Engineer: One residue stands out at this site: a lone tryptophan on a helix, beside a proline and a leucine. What is the protein, and what are we putting against it?

Analyst: It's a VapC family toxin from Myxococcota, the toxin half of a type II toxin-antitoxin system. The binder is a nanobody.

Engineer: Here are the two starting sequences, each numbered straight through from its first residue.
Target: MLLDTCALLWLVGDPARLSARRARAALESTETEAYVSAISGFEIAVKHQKGKLSLPLPPRGWLAQAFVAYVLRELPITLQIAALGPEVRVSHADPCDRMIVATAQLHGVPVMTSDHLISACKDIEIIW
Starting nanobody: QVQLVESGGGLVQAEGSLRLSCLVSGDIFSSAVVGWYRQAPGKQREFVARILLFDRIDYADSVRGRFTISKDNSKKTLYLQMGSLQPEDTAVYYCRLAYGSTYWGQGTQVTVSS

Analyst: Every verdict I give is a prediction that rests on a score for a modelled interface; the structures are computed too, and nothing here has been measured. In the starting model, the binder's Phe54, in CDR2, sits against the target's Trp62, Val12, Pro56 and Leu57. Its neighbours Leu52 and Leu53 reach the target's Tyr70, as does Val33 from CDR1. Asp58 forms a salt bridge with the target's Arg24, and CDR3 lies along the target's Val68.

Engineer: Start in CDR3. Is the effect of Tyr99→Phe on predicted affinity positive, negative or null?

Analyst: Null, by prediction, so the starting design stays the current lead. Tyr99 rests on the target's Val68, and Phe99 does the same. The swap removes only a hydroxyl, which probably contributes little against a greasy valine.

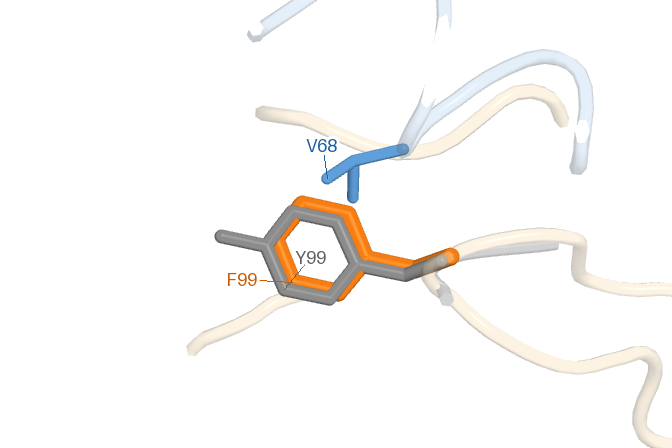
Tyr99→Phe near the target's Val68, with the old side chain in gray, the new one in orange and the target in blue. Dashes in these pictures mark polar contacts in a single prediction; the discussion ignores those that don't recur across predictions.

Engineer: Now CDR1. Does Ser31→Lys + Val33→Thr make this a better binder?

Analyst: No, a much worse one, according to the prediction, and the lead stands. Val33 touches the target's Ala69 and Tyr70, while Ser31 only grazes Ala69. With both swaps, the model finds no placement it trusts. Threonine is more polar than valine and lysine adds a charge, either of which may suit this apolar patch poorly; the round can't separate them.

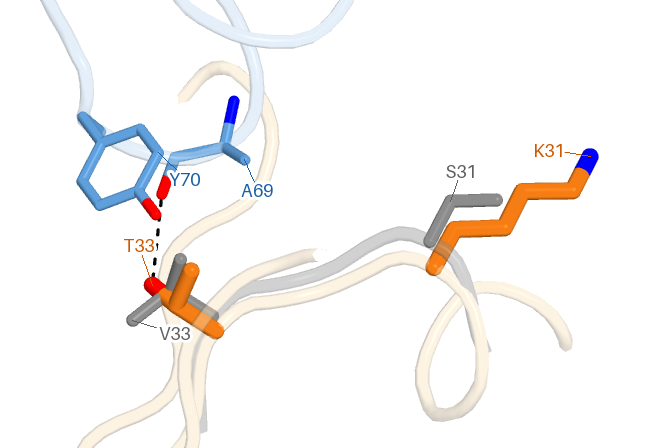
Val33→Thr and Ser31→Lys near the target's Ala69 and Tyr70.

Engineer: Back to position 99. Should I prioritize Tyr99→Asn when choosing which binders to make?

Analyst: No, deprioritize it; predicted binding falls steeply, and the lead is unchanged. The contact with the target's Val68 is no longer modelled with any confidence. Phenylalanine was tolerated here and asparagine isn't, so the aromatic ring seems to be what matters.

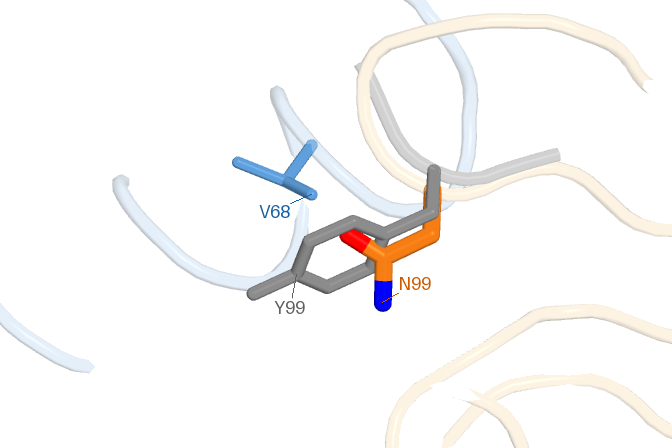
Tyr99→Asn near the target's Val68.

Engineer: After Thr102→Leu, also in CDR3, how well is the nanobody predicted to bind?

Analyst: Probably far less well than before, so the lead keeps Thr102. That residue makes only slight contact with the target's Val71, yet the leucine variant has no reliable modelled pose. Leucine is bulkier, and there may be no room for it, though so light a contact doesn't really explain so large a drop.

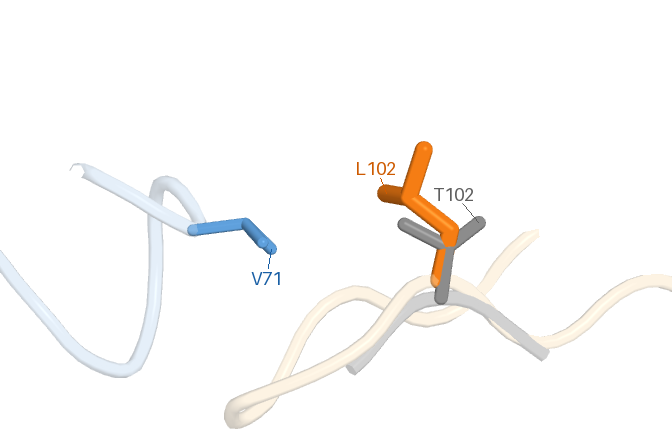
Thr102→Leu near the target's Val71.

Engineer: Characterise the effect of Val33→Trp + Tyr99→Trp.

Analyst: Unfavourable: predicted binding suffers badly, and the lead holds. Val33 had been touching the target's Ala69 and Tyr70, and Tyr99 its Val68; neither contact survives in a dependable model. Two much larger side chains arriving together may be too bulky for the space, but the round doesn't show which one does the harm.

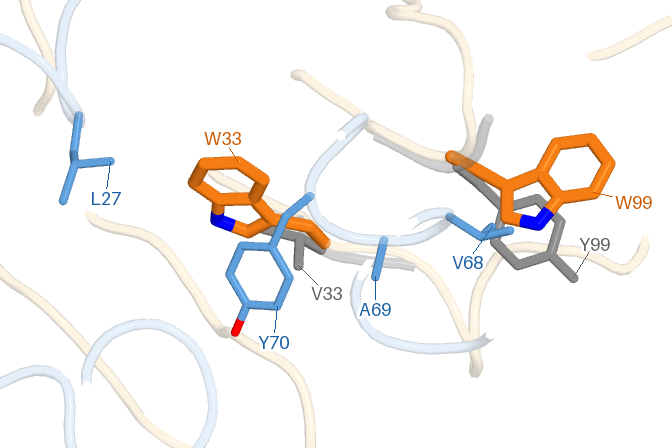
Val33→Trp and Tyr99→Trp, laid onto the earlier design's pose, near the target's Leu27, Val68, Ala69 and Tyr70.

Engineer: Over to CDR2. Is Arg50→Met + Tyr59→Gln worth synthesizing if my goal is tighter predicted binding?

Analyst: No, it probably binds much worse, and the lead stays put. Arg50 brushes the target's Leu27, and Tyr59 hydrogen-bonds to Arg24 through its own backbone. Neither is placed with confidence afterwards. One possible reason is the loss of arginine's charge, but with two swaps at once the blame can't be assigned.

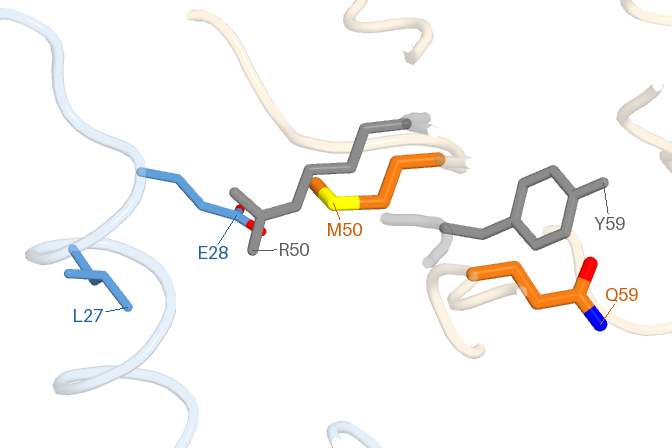
Arg50→Met and Tyr59→Gln near the target's Leu27 and Glu28.

Engineer: Now the residue facing that tryptophan. Is the predicted effect of Phe54→Val positive, negative or null?

Analyst: Negative, and strongly so in the prediction; Phe54 stays in the lead. It touches the target's Val12, Pro56, Leu57 and Trp62. Valine is also hydrophobic but much smaller and has no ring, so it probably can't cover the same surface. The model gives no trustworthy pose.

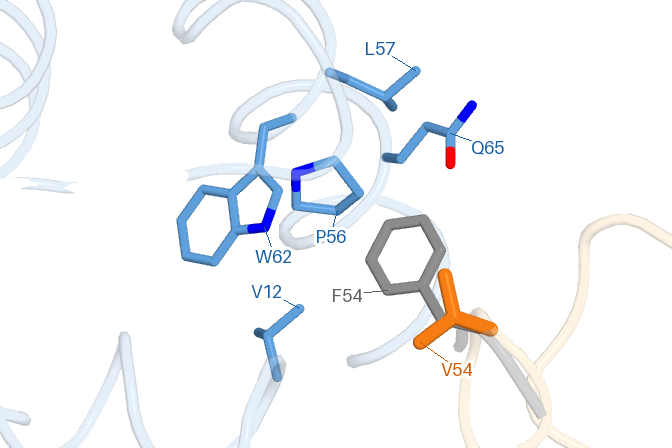
Phe54→Val, laid onto the earlier design's pose, near the target's Val12, Pro56, Leu57, Trp62 and Gln65.

Engineer: Does Arg50→Tyr + Phe54→Met make it a better binder?

Analyst: No, a far worse one, as predicted, and the lead doesn't move. Arg50's light touch on the target's Leu27 and Phe54's broad contact around Trp62 both drop out of any confident model. Methionine is long and greasy but not aromatic, which may be the trouble, though the change at Arg50 could be responsible instead.

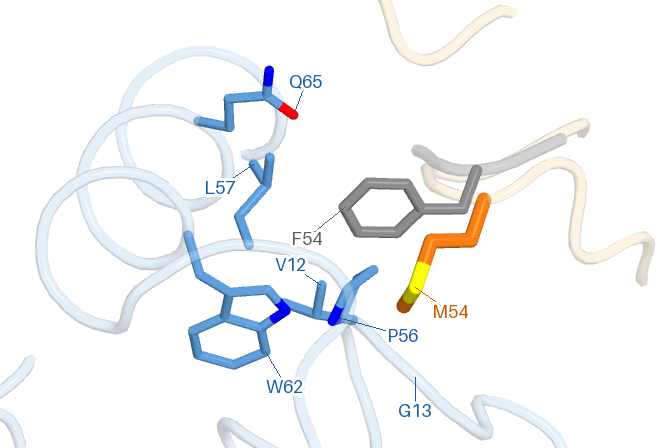
Phe54→Met near the target's Val12, Gly13, Pro56, Leu57, Trp62 and Gln65.

Engineer: Should I prioritize Arg56→Lys, at the far end of CDR2?

Analyst: No particular reason to; predicted binding is unchanged, and the lead keeps Arg56. The arginine side chain hydrogen-bonds to the backbone of the target's Gly13 and rests on Pro15. Lysine keeps the proline contact and loses the hydrogen bond, so that bond appears to be worth little here.

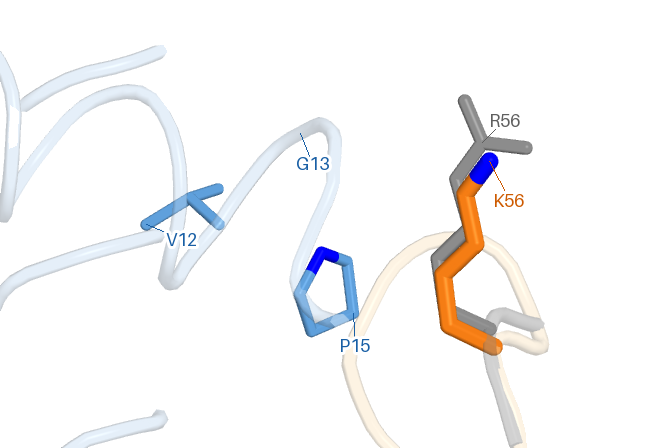
Arg56→Lys near the target's Val12, Gly13 and Pro15.

Engineer: After Leu52→Met, how well is it predicted to bind?

Analyst: Probably better than before, so Met52 is carried forward in a new current lead. Leucine and methionine touch the same two target residues, Pro15 and Tyr70. The listed contacts therefore don't explain the gain; methionine's longer, more flexible chain may simply fit a little better.

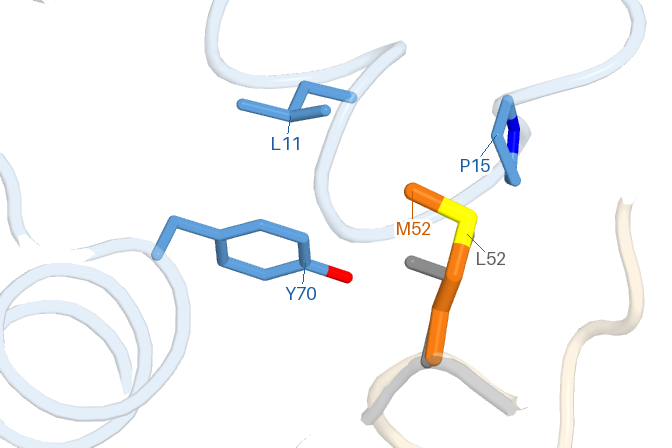
Leu52→Met near the target's Leu11, Pro15 and Tyr70.

Engineer: Characterise the effect of Gly100→Gln, in CDR3.

Analyst: Unfavourable: binding is predicted to suffer, though the model still gives a pose. The lead keeps Gly100. The backbone-to-backbone hydrogen bond with the target's Val68 survives, and glutamine even adds side-chain contact there. Elsewhere, the binder's Tyr37 loses its hydrogen bond to the backbone of the target's Glu28. The larger side chain may be shifting the binder slightly.

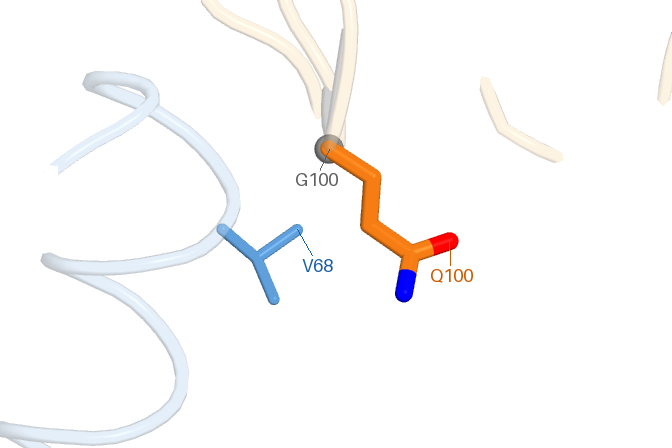
Gly100→Gln near the target's Val68.

Engineer: Is Arg56→Trp + Ala98→Ser worth synthesizing, going by predicted binding?

Analyst: Yes, likely worth it: predicted binding improves, and both swaps join the current lead. Trp56 lies across the target's Gly13, Asp14 and Pro15, where Arg56 touched Pro15 and hydrogen-bonded to Gly13. In CDR3, Ala98 made only faint contact, while Ser98's side chain hydrogen-bonds to the backbone of the target's Ala69. Either change could plausibly help, and the pair was never split.

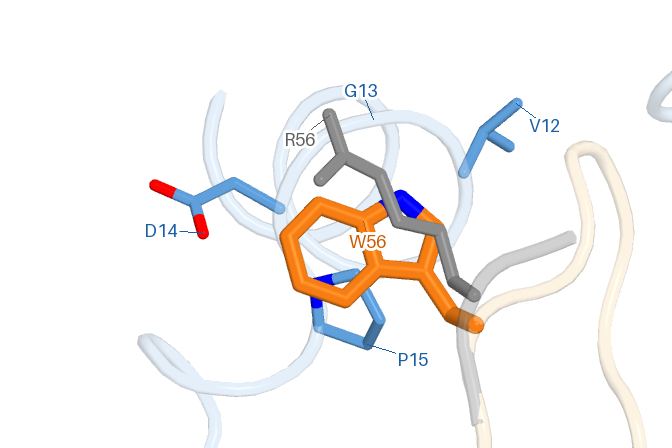
Arg56→Trp near the target's Val12, Gly13, Asp14 and Pro15.

Engineer: Is the predicted effect of Leu53→Trp + Ser98→Leu positive, negative or null?

Analyst: Negative, by a wide margin in the prediction, so the lead stands. Leu53 touches the target's Gln65, Ala69 and Tyr70, and its backbone hydrogen-bonds to Tyr70. Ser98 holds the new bond to Ala69, which a leucine side chain can't make. That loss may contribute, as may tryptophan's bulk at position 53, but no confident pose separates the two.

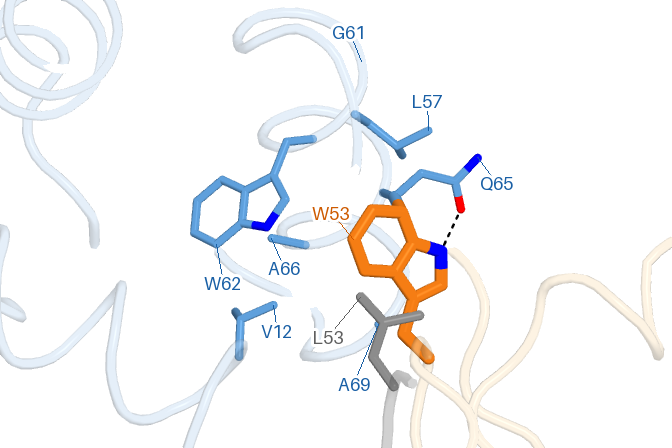
Leu53→Trp near the target's Val12, Leu57, Gly61, Trp62, Gln65, Ala66 and Ala69.

Engineer: Does Thr102→Val make it a better binder?

Analyst: No, it's predicted to be no different, and the lead keeps Thr102. Both side chains make the same faint contact with the target's Val71. Valine is close to threonine in size, whereas the leucine tried earlier is larger, so size seems to matter more here than polarity.

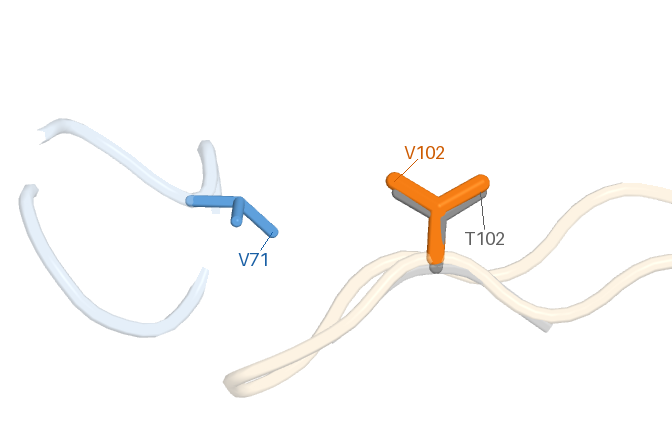
Thr102→Val near the target's Val71.

Engineer: The lead has changed since Phe54→Val was first tried. Should I prioritize that swap now?

Analyst: No, deprioritize it; predicted binding again falls sharply, and Phe54 remains. This time there is a pose to read. Phe54 touches the target's Val12, Pro56 and Trp62, while Val54 reaches only Pro15. Trp56 trades Gly13 for Ala16, and Ser98 loses its hydrogen bond to Ala69. The small side chain apparently can't fill the place of the ring.

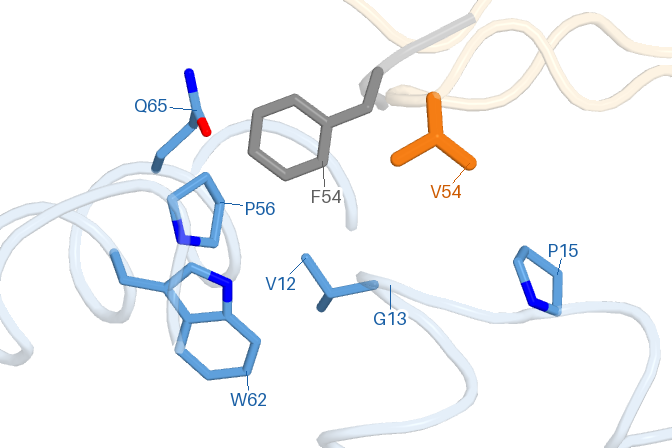
Phe54→Val near the target's Val12, Gly13, Pro15, Pro56, Trp62 and Gln65.

Engineer: After Phe54→Tyr, how well is it predicted to bind?

Analyst: Probably better than before, and Tyr54 goes into the current lead. It stays against the target's Pro56 and gains a hydrogen bond to Gln65, while the listed contacts with Val12 and Trp62 disappear. The likely reason is that tyrosine keeps the ring and adds a polar group that Gln65 can pair with.

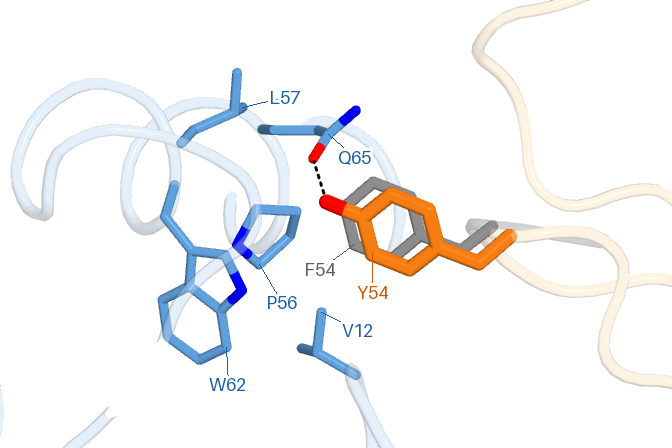
Phe54→Tyr near the target's Val12, Pro56, Leu57, Trp62 and Gln65.

Engineer: Characterise the effect of Tyr54→Phe + Tyr99→Phe.

Analyst: Unfavourable: binding is predicted to be worse, and the lead keeps both tyrosines. Phe54 goes back to the target's Val12, Pro56 and Trp62 but gives up the hydrogen bond to Gln65. Phe99 still rests on Val68. Because Tyr99→Phe alone was neutral in the starting design, the loss at position 54 is the likelier cause, though not a proven one.

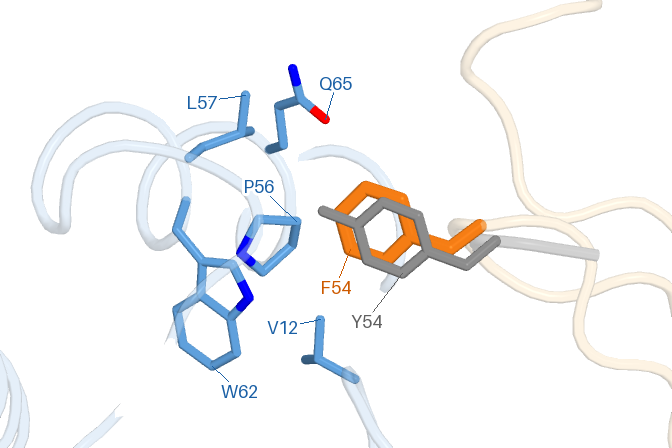
Tyr54→Phe near the target's Val12, Pro56, Leu57, Trp62 and Gln65.

Engineer: Is Arg50→Leu worth synthesizing if I want the predicted binding to be tighter?

Analyst: No, it probably binds far worse, and Arg50 stays. In the current lead, its side chain hydrogen-bonds to the backbone of the target's Leu27. Leucine has neither the charge nor the polar group to replace that, which probably explains the drop. No dependable pose remains.

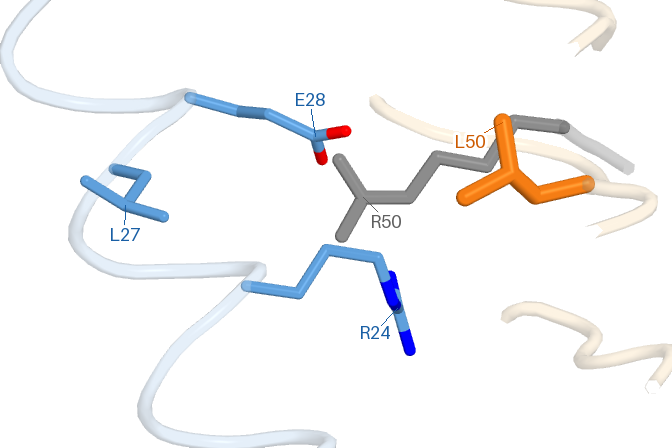
Arg50→Leu near the target's Arg24, Leu27 and Glu28.

Engineer: Where does that leave us?

Analyst: The best design is the current lead, the starting nanobody with Leu52→Met, Phe54→Tyr, Arg56→Trp and Ala98→Ser. It is predicted to bind far better than the start, and its modelled interface is a confident one.
Final nanobody: QVQLVESGGGLVQAEGSLRLSCLVSGDIFSSAVVGWYRQAPGKQREFVARIMLYDWIDYADSVRGRFTISKDNSKKTLYLQMGSLQPEDTAVYYCRLSYGSTYWGQGTQVTVSS

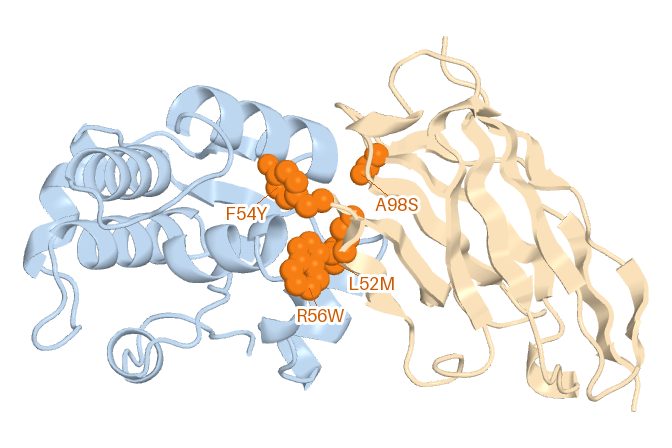
The whole final complex, with the target in pale blue, the binder in pale orange and the side chains that differ from the start as orange spheres.

Engineer: So what does this target want from a binder?

Analyst: The predictions favor a CDR2 that does most of the work. Position 54 needs an aromatic ring near the target's Pro56 and Trp62, and tyrosine is favored over phenylalanine, probably for its bond to Gln65. Valine there fails twice; methionine fails too, but only alongside another swap. Position 52 favors methionine over leucine for reasons the contacts don't show. Position 56 tolerates arginine or lysine, and a broad tryptophan over Gly13, Asp14 and Pro15 looks better, though it arrived together with Ser98.

Arg50 is best left alone: leucine by itself is heavily penalized, and methionine and tyrosine each fail in company. In CDR3, position 99 wants a tyrosine or phenylalanine ring on Val68, not asparagine, and position 100 favors glycine over glutamine. Position 102 accepts threonine or valine but not the larger leucine. A small serine at 98 can bond to Ala69's backbone.

Val33 and Leu53 look worth keeping, with less certainty, since each was only changed alongside another residue. Asp58, facing the target's Arg24, was never tested, so its salt bridge is a sensible thing to preserve rather than a demonstrated need. Above all, the predictions favor avoiding three things: trading the ring at 54 for a small side chain, stripping the charge from 50, and forcing extra bulk into CDR3.